Supplementary Note: Sequence Variants of a Nanobody Against the Pedobacter DnaA Helix-Turn-Helix Protein

The target was the DnaA protein helix-turn-helix from Pedobacter.

Target sequence: MKNIKEYKSIKTYTADLQLSRLELITDFVVYEYKIDRAELFSRTRKRVISEARRKIAFLGRMFYNISGDIIAKYLHVNNEWICQLIYTAWDYVSVDKEYYEEIQKLMVKLQMYHNVTLKPLI
Starting nanobody sequence: QVQLVESGGGLVQAGGSLRLSCVVSGSTSGVKMMGWYRQAPGKQRELVAAIFKGGFTLYVDSVKGRFTISKDNAKKTVYLQMNSLKPEDTADYFCNLKRGKSSDDGVWGQGTQVTVSS

Structure prediction before any mutation:
Amino acid sequence: MKNIKEYKSIKTYTADLQLSRLELITDFVVYEYKIDRAELFSRTRKRVISEARRKIAFLGRMFYNISGDIIAKYLHVNNEWICQLIYTAWDYVSVDKEYYEEIQKLMVKLQMYHNVTLKPLI
Amino acid sequence: QVQLVESGGGLVQAGGSLRLSCVVSGSTSGVKMMGWYRQAPGKQRELVAAIFKGGFTLYVDSVKGRFTISKDNAKKTVYLQMNSLKPEDTADYFCNLKRGKSSDDGVWGQGTQVTVSS
Repeated sequence: MKNIKEYKSIKTYTADLQLSRLELITDFVVYEYKIDRAELFSRTRKRVISEARRKIAFLGRMFYNISGDIIAKYLHVNNEWICQLIYTAWDYVSVDKEYYEEIQKLMVKLQMYHNVTLKPLI
Repeated sequence: QVQLVESGGGLVQAGGSLRLSCVVSGSTSGVKMMGWYRQAPGKQRELVAAIFKGGFTLYVDSVKGRFTISKDNAKKTVYLQMNSLKPEDTADYFCNLKRGKSSDDGVWGQGTQVTVSS
């Protein structure tokens, strides 16, 4: 009983935690690919920015299980576009060895960054 | 519709092994990824291992080399072989199936508890 209430209380904080993890992924992707952070949240359709958005959305969805709604709001895009970005990332990682290896490298680096940066603050 | 049923959880001593199973009932059309996630008390549900449509696998560093995700398409079942279990592996383990264009979290099972005693 107490654990159920505790889990529900933690779920109330979940959105802030998910946004914090999206910020962590974003910082990482911006640095790794040397992109302009402000353009991620703009209306630009530049390929390098669209690819960065795809990676942020996919890593957030897969690694942290962040909902598409939160990712869409974070990136200032509609839900349908986020679903397309994530959908294509799943296809790419399934058939393109080079894309899979890139995602695998990013996950390793992100986990190292997570372990150093996200010490418990509860 | 699609349902996931996990099994194989339990109490095990540190260093022991467990094999989790996740049986899919219903259509597997459009499945992009199946994964195992875990949730310890006070924490968010986080990825443990994933297997993609094309057969590629991913693992978080804390389980790499100890856990193996695999699938049997004929049985519509995904497995998580868990070796060299540690107390920090104690959690509810959830199977998840992701199909693509939905903003939802995909399909989840009810979970199976794994408890590793020292």

Nothing here was measured in the laboratory: the structures and all effects on binding are a model's predictions.

1. The first mutant was S103N + D104R + G106A, numbered, like all residues here, by position along the chain shown. All three swaps lie in CDR3 of the nanobody. S103 grazed the target's S67, G68 and D69, the backbone of D104 hydrogen-bonded to the target's R61, and G106 came near R61. Regarding the target, this mutant was predicted to be a far worse binder than the working design, meaning the best design so far, which stayed as it was. The model could not place the mutant reliably, so its contacts are unknown. D104R may have hurt by bringing a second positive charge towards R61, but the swaps were not separated.

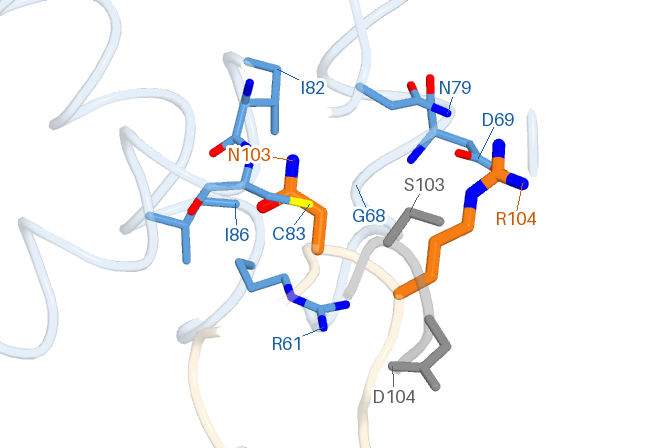
Close-up of S103N and D104R laid onto the earlier design's pose, old side chains gray and new ones orange, with target residues R61, G68, D69, N79, I82, C83 and I86 in blue. Here and below, any dashes link polar atoms that lie close in one sampled model; only those that persist from model to model count as bonds in the text.

2. The next mutant was K101V + D104Y + G106A, again in CDR3. K101 only grazed the target's C83, D104 made its backbone hydrogen bond to R61, and G106 lay close to R61. My guess is that K101V + D104Y + G106A weakens binding, and the predicted loss was large. The working design was kept. No dependable placement emerged for the mutant. D104Y replaced a small acid with a bulky neutral ring near a positive residue, which may have contributed.

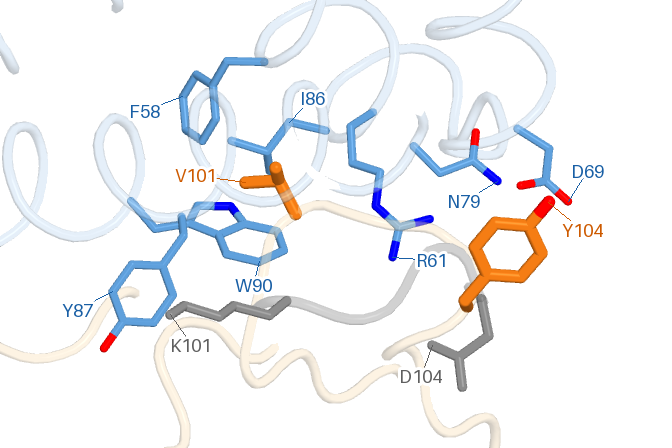
Close-up of D104Y and K101V laid onto the earlier design's pose, with target residues F58, R61, D69, N79, I86, Y87 and W90.

3. This mutant combined F52Y in CDR2 with S102I + D105Y in CDR3. F52 packed against the target's F58, M62, W90 and V93, S102 skimmed C83, and D105 formed a salt bridge with R61. It seems that the F52Y + S102I + D105Y mutant binds the target far less strongly than the working design, by the model's prediction, and it was set aside. Its new contacts could not be read with confidence. A likely factor is D105Y, since tyrosine cannot supply the negative charge that paired with R61.

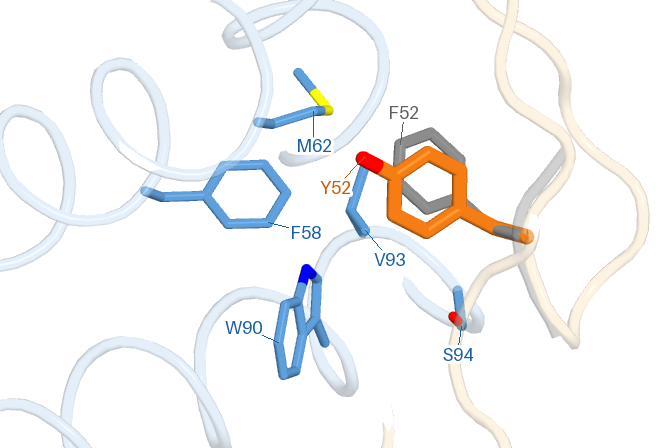
Close-up of F52Y laid onto the earlier design's pose, with target residues F58, M62, W90, V93 and S94.

4. F52I + L58S + Y59F changed three neighbors in CDR2. F52 filled the patch formed by the target's F58, M62, W90 and V93, L58 packed on Y100 and Q104, and Y59 had no steady contact. Regarding the target, the mutant was predicted to be a far worse binder than the working design, which was retained. The model gave no trustworthy placement. The joint loss of an aromatic ring at 52 and a greasy side chain at 58 probably left the nonpolar surface less well covered.

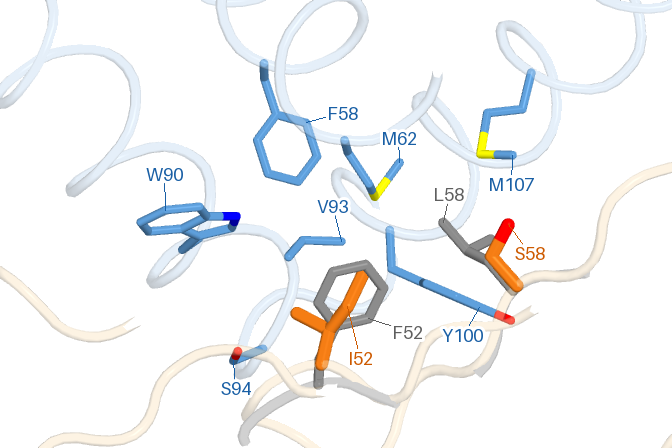
Close-up of L58S and F52I laid onto the earlier design's pose, with target residues F58, M62, W90, V93, S94, Y100 and M107.

5. F56E + L58F in CDR2 were joined by S103T in CDR3. F56 packed on the target's V93, S94, K97 and Y100, L58 on Y100 and Q104, and S103 made slight contact with S67, G68 and D69. My guess is that F56E + L58F + S103T weakens binding, with a large predicted loss. The working design was unchanged. The mutant's position on the target was too uncertain to interpret. Putting a charged side chain where an aromatic one had met V93 and Y100 is one plausible cause among the three swaps.

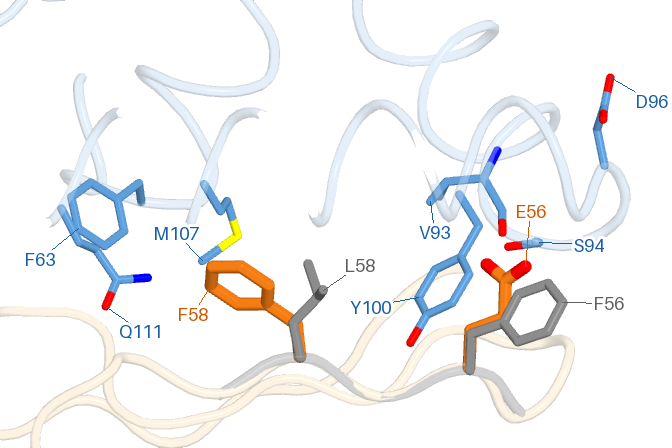
Close-up of L58F and F56E laid onto the earlier design's pose, with target residues F63, V93, S94, D96, Y100, M107 and Q111.

6. F52A + L58M in CDR2 were combined with D105N in CDR3. F52 packed on the target's F58, M62, W90 and V93, L58 on Y100 and Q104, and D105 held a salt bridge with R61. It seems that the F52A + L58M + D105N mutant binds the target far less strongly than the working design, as modelled, and it was not carried forward. Its contacts could not be established. Alanine is much smaller than phenylalanine and asparagine has no charge, so both could have cost binding.

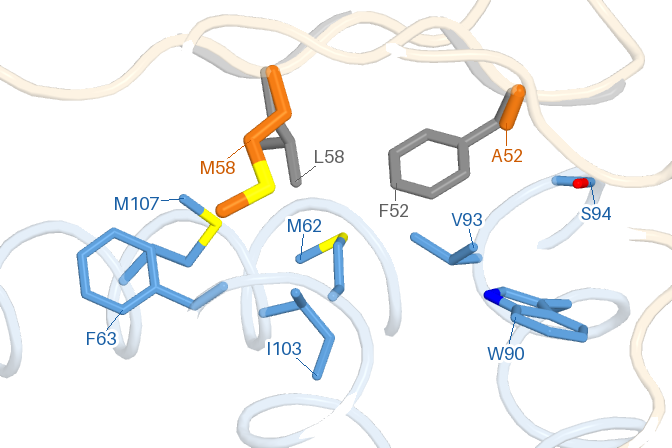
Close-up of L58M and F52A laid onto the earlier design's pose, with target residues M62, F63, W90, V93, S94, I103 and M107.

7. G106E was a single swap in CDR3. G106, with no side chain to offer, only brushed the target's R61. Regarding the target, the G106E mutant was predicted to be a better binder than the working design, and it became the new one. E106 formed a salt bridge with R61, and the backbone of S103 gained a hydrogen bond to the same residue, while F56 lost its packing on V93. The likely reason is the opposite charge now facing R61.

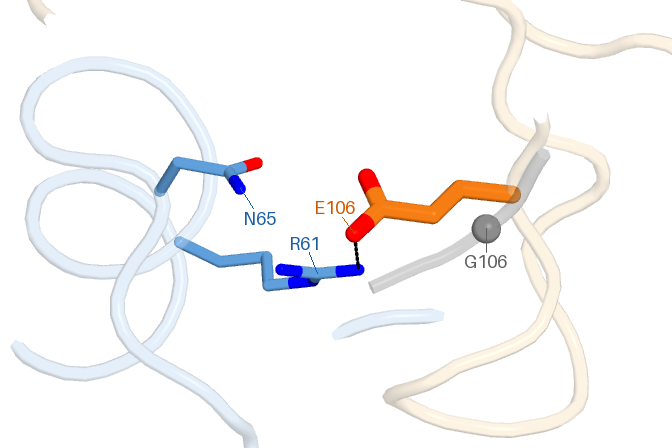
Close-up of G106E, with target residues R61 and N65.

8. With E106 in place, the next mutant was G54S + L58I in CDR2 and S103Y in CDR3. G54 lightly touched the target's S94, L58 packed on M62, Y100, Q104 and M107, and the backbone of S103 hydrogen-bonded to R61. My guess is that G54S + L58I + S103Y weakens binding, and the predicted drop was large. The working design stayed in place. No reliable arrangement was found for the mutant. Tyrosine is far larger than serine and may have crowded the site, though the other swaps cannot be excluded.

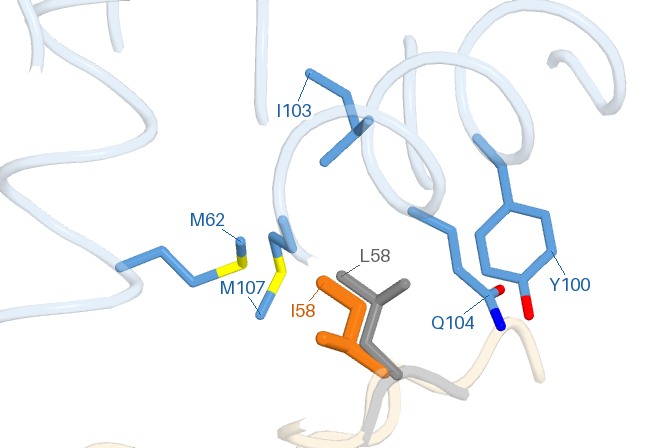
Close-up of L58I laid onto the earlier design's pose, with target residues M62, Y100, I103, Q104 and M107.

9. F56N was tested alone in CDR2. In the working design F56 packed on the target's S94, K97 and Y100. It seems that the F56N mutant binds the target far less strongly than the working design, according to the model, and F56 was kept. The mutant could not be placed with confidence. Loss of the large aromatic surface may have mattered in this background, but no contacts are available to confirm it.

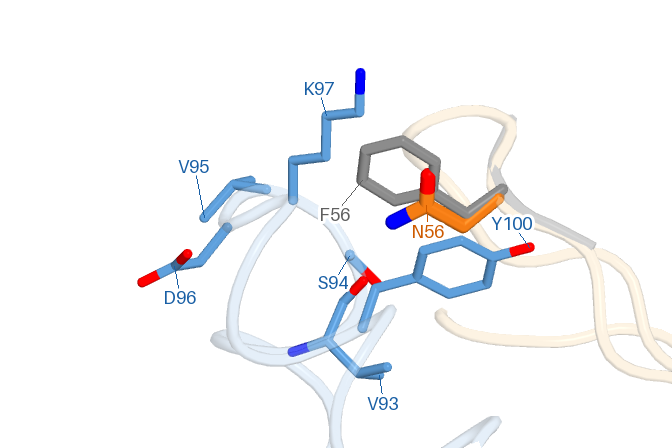
Close-up of F56N laid onto the earlier design's pose, with target residues V93, S94, V95, D96, K97 and Y100.

10. F56Y followed at the same position, where F56 still packed on the target's S94, K97 and Y100. Regarding the target, the F56Y mutant was predicted to be a far worse binder than the working design, which again kept F56. The model settled on no clear placement. Tyrosine keeps the ring and adds only a hydroxyl group, so the known contacts do not explain so large a loss.

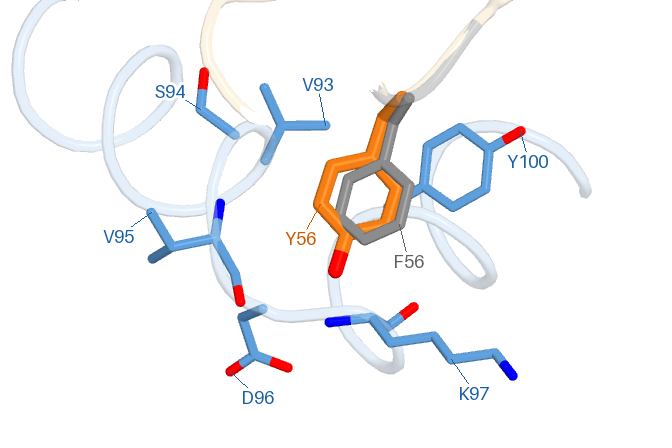
Close-up of F56Y laid onto the earlier design's pose, with target residues V93, S94, V95, D96, K97 and Y100.

11. K101S was a single CDR3 swap. K101 made only light contact with the target's C83 and Y87. My guess is that K101S strengthens binding, since the model ranked it better, and it was carried forward with G106E. S101 packed on C83 and I86, and its backbone hydrogen-bonded to R61 and to the backbone of G68. The backbones of G100 and S102 also gained hydrogen bonds to R61, and Y37 gained one to N65, while L58 lost its packing on M62, Y100 and Q104. A small, uncharged side chain probably sits more easily beside C83 and I86 than lysine does.

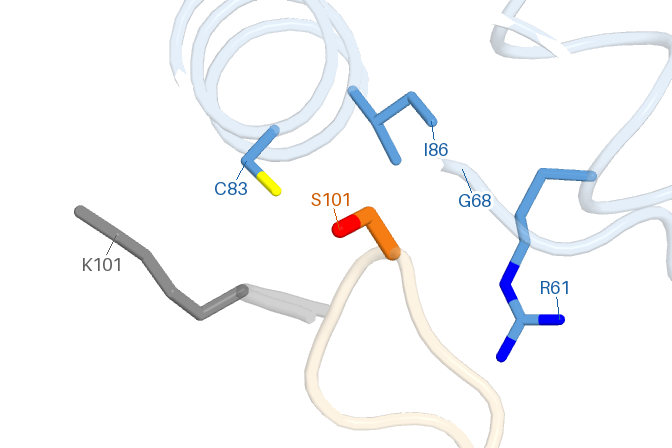
Close-up of K101S, the old binder laid onto the new pose, with target residues R61, G68, C83 and I86.

12. S103Y was now tried alone. S103 lightly touched the target's R61 and S67. It seems that the S103Y mutant binds the target far less strongly than the working design, in the model's estimate, and S103 was retained. Y103 packed on G68, D69, N79, I82 and C83, hydrogen-bonded to N79, and made a backbone hydrogen bond to R61. However, the nanobody shifted: M33 and F52 lost their packing on W90, and Y37 lost its hydrogen bond to N65, although F52 gained F58, and L58 gained Y100 and Q104. The bulky ring probably won its own contacts at the expense of others.

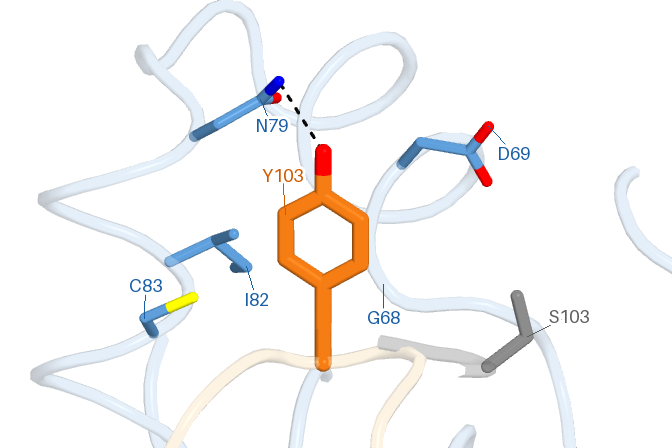
Close-up of S103Y, the old binder laid onto the new pose, with target residues G68, D69, N79, I82 and C83.

13. K98A shortened a CDR3 side chain. K98 packed on the target's R61 and W90 and hydrogen-bonded to N65. Regarding the target, the K98A mutant was predicted to be a far worse binder than the working design, which kept its lysine. The model offered no confident placement. Alanine cannot replace the hydrogen bond to N65, a likely part of the loss in this background.

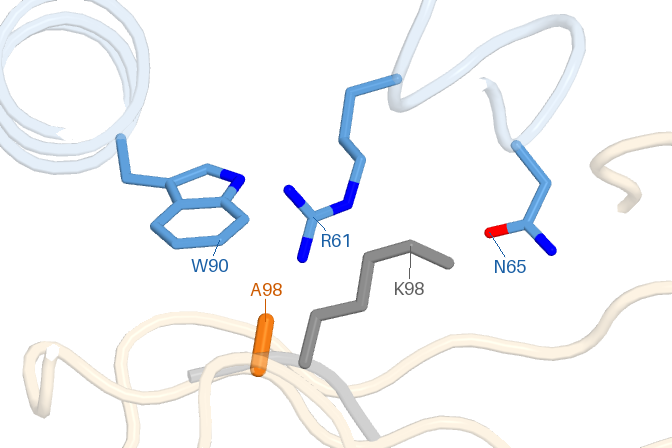
Close-up of K98A, with target residues R61, N65 and W90.

14. E106Y replaced the CDR3 glutamate that formed a salt bridge with the target's R61. My guess is that E106Y weakens binding, and the predicted loss was large, so E106 stayed. Y106 found no steady contact. The nanobody also shifted, and M33 lost its packing on W90 while Y37 lost its hydrogen bonds to N65 and to the backbone of M62. The neutral ring could not replace the charge pairing with R61, which probably explains much of the result.

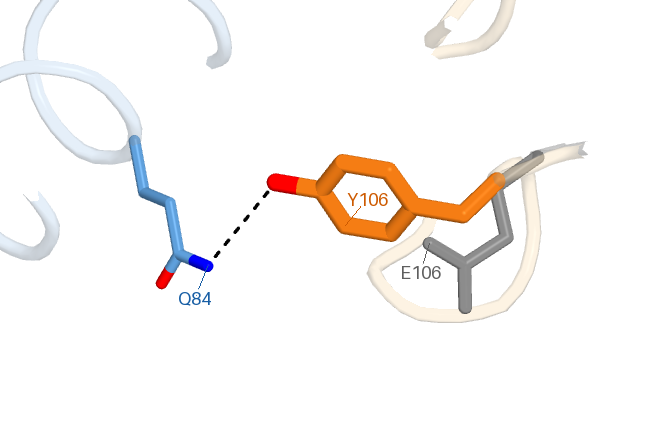
Close-up of E106Y, the old binder laid onto the new pose, with target residue Q84.

15. F56L in CDR2 was combined with R99E + S101K in CDR3. F56 packed on the target's S94, K97 and Y100, and R99 had no steady contact. S101 packed on C83 and I86, with backbone hydrogen bonds to R61 and the backbone of G68. It seems that the F56L + R99E + S101K mutant binds the target far less strongly than the working design, by prediction, and none of its swaps was kept. L56 touched only Y100, E99 touched nothing steadily, and K101 merely skimmed C83 and Y87. The pose moved; M33 lost W90 and Y37 lost N65, while L58 gained Q104 and S103 gained C83 and a backbone hydrogen bond to R61. Restoring the long, charged lysine at 101 may have contributed.

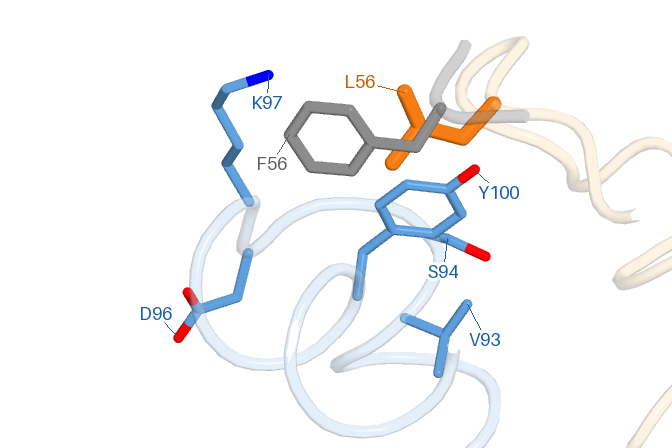
Close-up of F56L, with target residues V93, S94, D96, K97 and Y100.

16. K98D reversed the charge at a CDR3 position where lysine packed on the target's R61 and W90 and hydrogen-bonded to N65. Regarding the target, the K98D mutant was predicted to be a far worse binder than the working design, and K98 remained. Its placement was too uncertain to list contacts. A negative charge might have been expected to suit R61, so charge alone does not account for the result; the shorter side chain may simply have lost lysine's contacts.

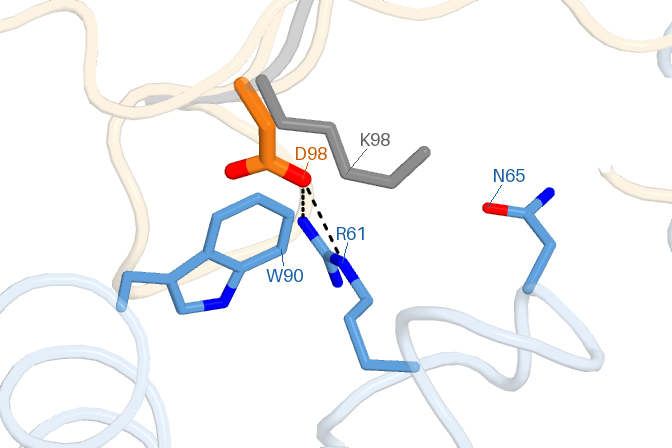
Close-up of K98D, with target residues R61, N65 and W90.

17. F56N was tried again, this time in a working design that carried S101 as well as E106. F56 packed on the target's S94, K97 and Y100, as before. My guess is that F56N strengthens binding here, as the model ranked it better, and N56 was carried forward. N56 hydrogen-bonded to the backbone of V93 and still packed on Y100. Y37 lost its hydrogen bond to N65, and K98 now sat close to the like-charged R61. The polar side chain probably gained from its new hydrogen bond. Since the same swap had failed before K101S, its effect appears to depend on the surrounding sequence.

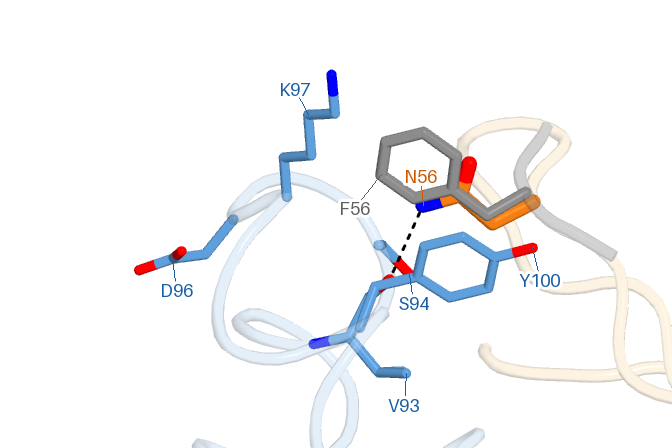
Close-up of F56N, with target residues V93, S94, D96, K97 and Y100.

18. K32P in CDR1 was combined with K98A + E106D in CDR3. K32 packed on the target's W90 and formed a salt bridge with D91. K98 packed on R61 and W90 and hydrogen-bonded to N65, but its charge lay close to that of R61. E106 held its salt bridge with R61. It seems that the K32P + K98A + E106D mutant binds the target more strongly than the working design, as predicted, and all three swaps were kept. P32 and A98 both packed on W90, and D106 preserved the salt bridge. Y37 regained N65, L47 gained M107, and L58 exchanged M107 for Y100, while the backbone hydrogen bonds from S101 to G68 and from S102 to R61 were lost. Removing the like charge near R61 may have helped, but no single swap can be credited.

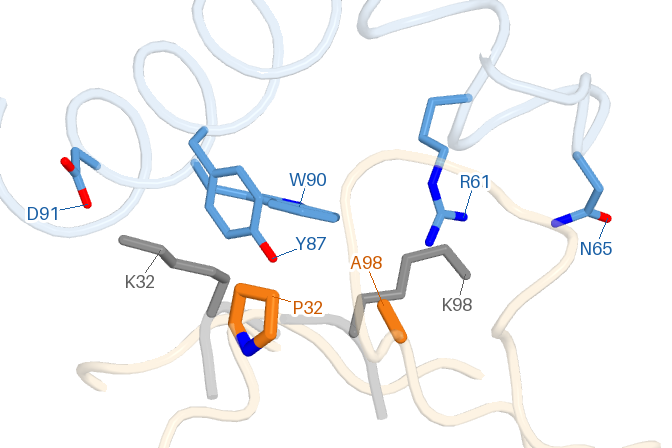
Close-up of K98A and K32P, with target residues R61, N65, Y87, W90 and D91.

This last mutant was the best design overall, predicted to bind far better than the start. It differs from the start by K32P + F56N + K98A + K101S + G106D.

Final nanobody sequence: QVQLVESGGGLVQAGGSLRLSCVVSGSTSGVPMMGWYRQAPGKQRELVAAIFKGGNTLYVDSVKGRFTISKDNAKKTVYLQMNSLKPEDTADYFCNLARGSSSDDDVWGQGTQVTVSS

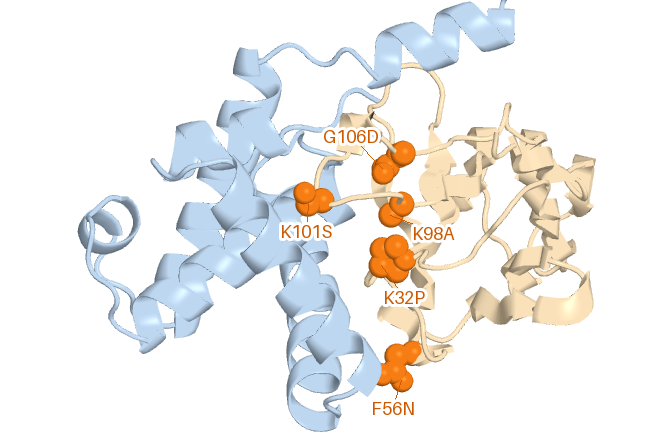
The whole final complex, target pale blue and nanobody pale orange, with the side chains that differ from the start shown as orange spheres.

What this target wants from a binder

The predictions favor an acid at 106 to pair with the target's R61. Glutamate helped on its own, tyrosine did not, and aspartate kept the salt bridge within a successful combination. At 101 they favor a small side chain beside C83 and I86: serine improved on lysine. S103 is best left small, since tyrosine alone was costly despite its many new contacts.

In CDR2, F52 fills the nonpolar patch of F58, M62, W90 and V93, and L58 covers Y100, I103 and Q104. Every replacement tried at either position accompanied a large predicted loss, but always alongside other swaps, so keeping both is prudent rather than proven. The same doubt applies to replacing the acids at 104 and 105.

Positions 56 and 98 depend on their surroundings. Asparagine at 56 was favored only once S101 was present, where it could reach the backbone of V93. Alanine at 98 failed alone but was accepted together with K32P and E106D, so neither it nor proline at 32 can be judged separately. Y37, which hydrogen-bonds to N65 and the backbone of M62, was never varied, but mutants that lost its contacts with N65 often fared poorly, though not always.

Overall, the predictions favor nonpolar side chains over the W90 and Y100 surfaces and a negative charge facing R61. They advise against bulky residues at 103 and 106, and against assuming that a swap will behave the same way in a different background.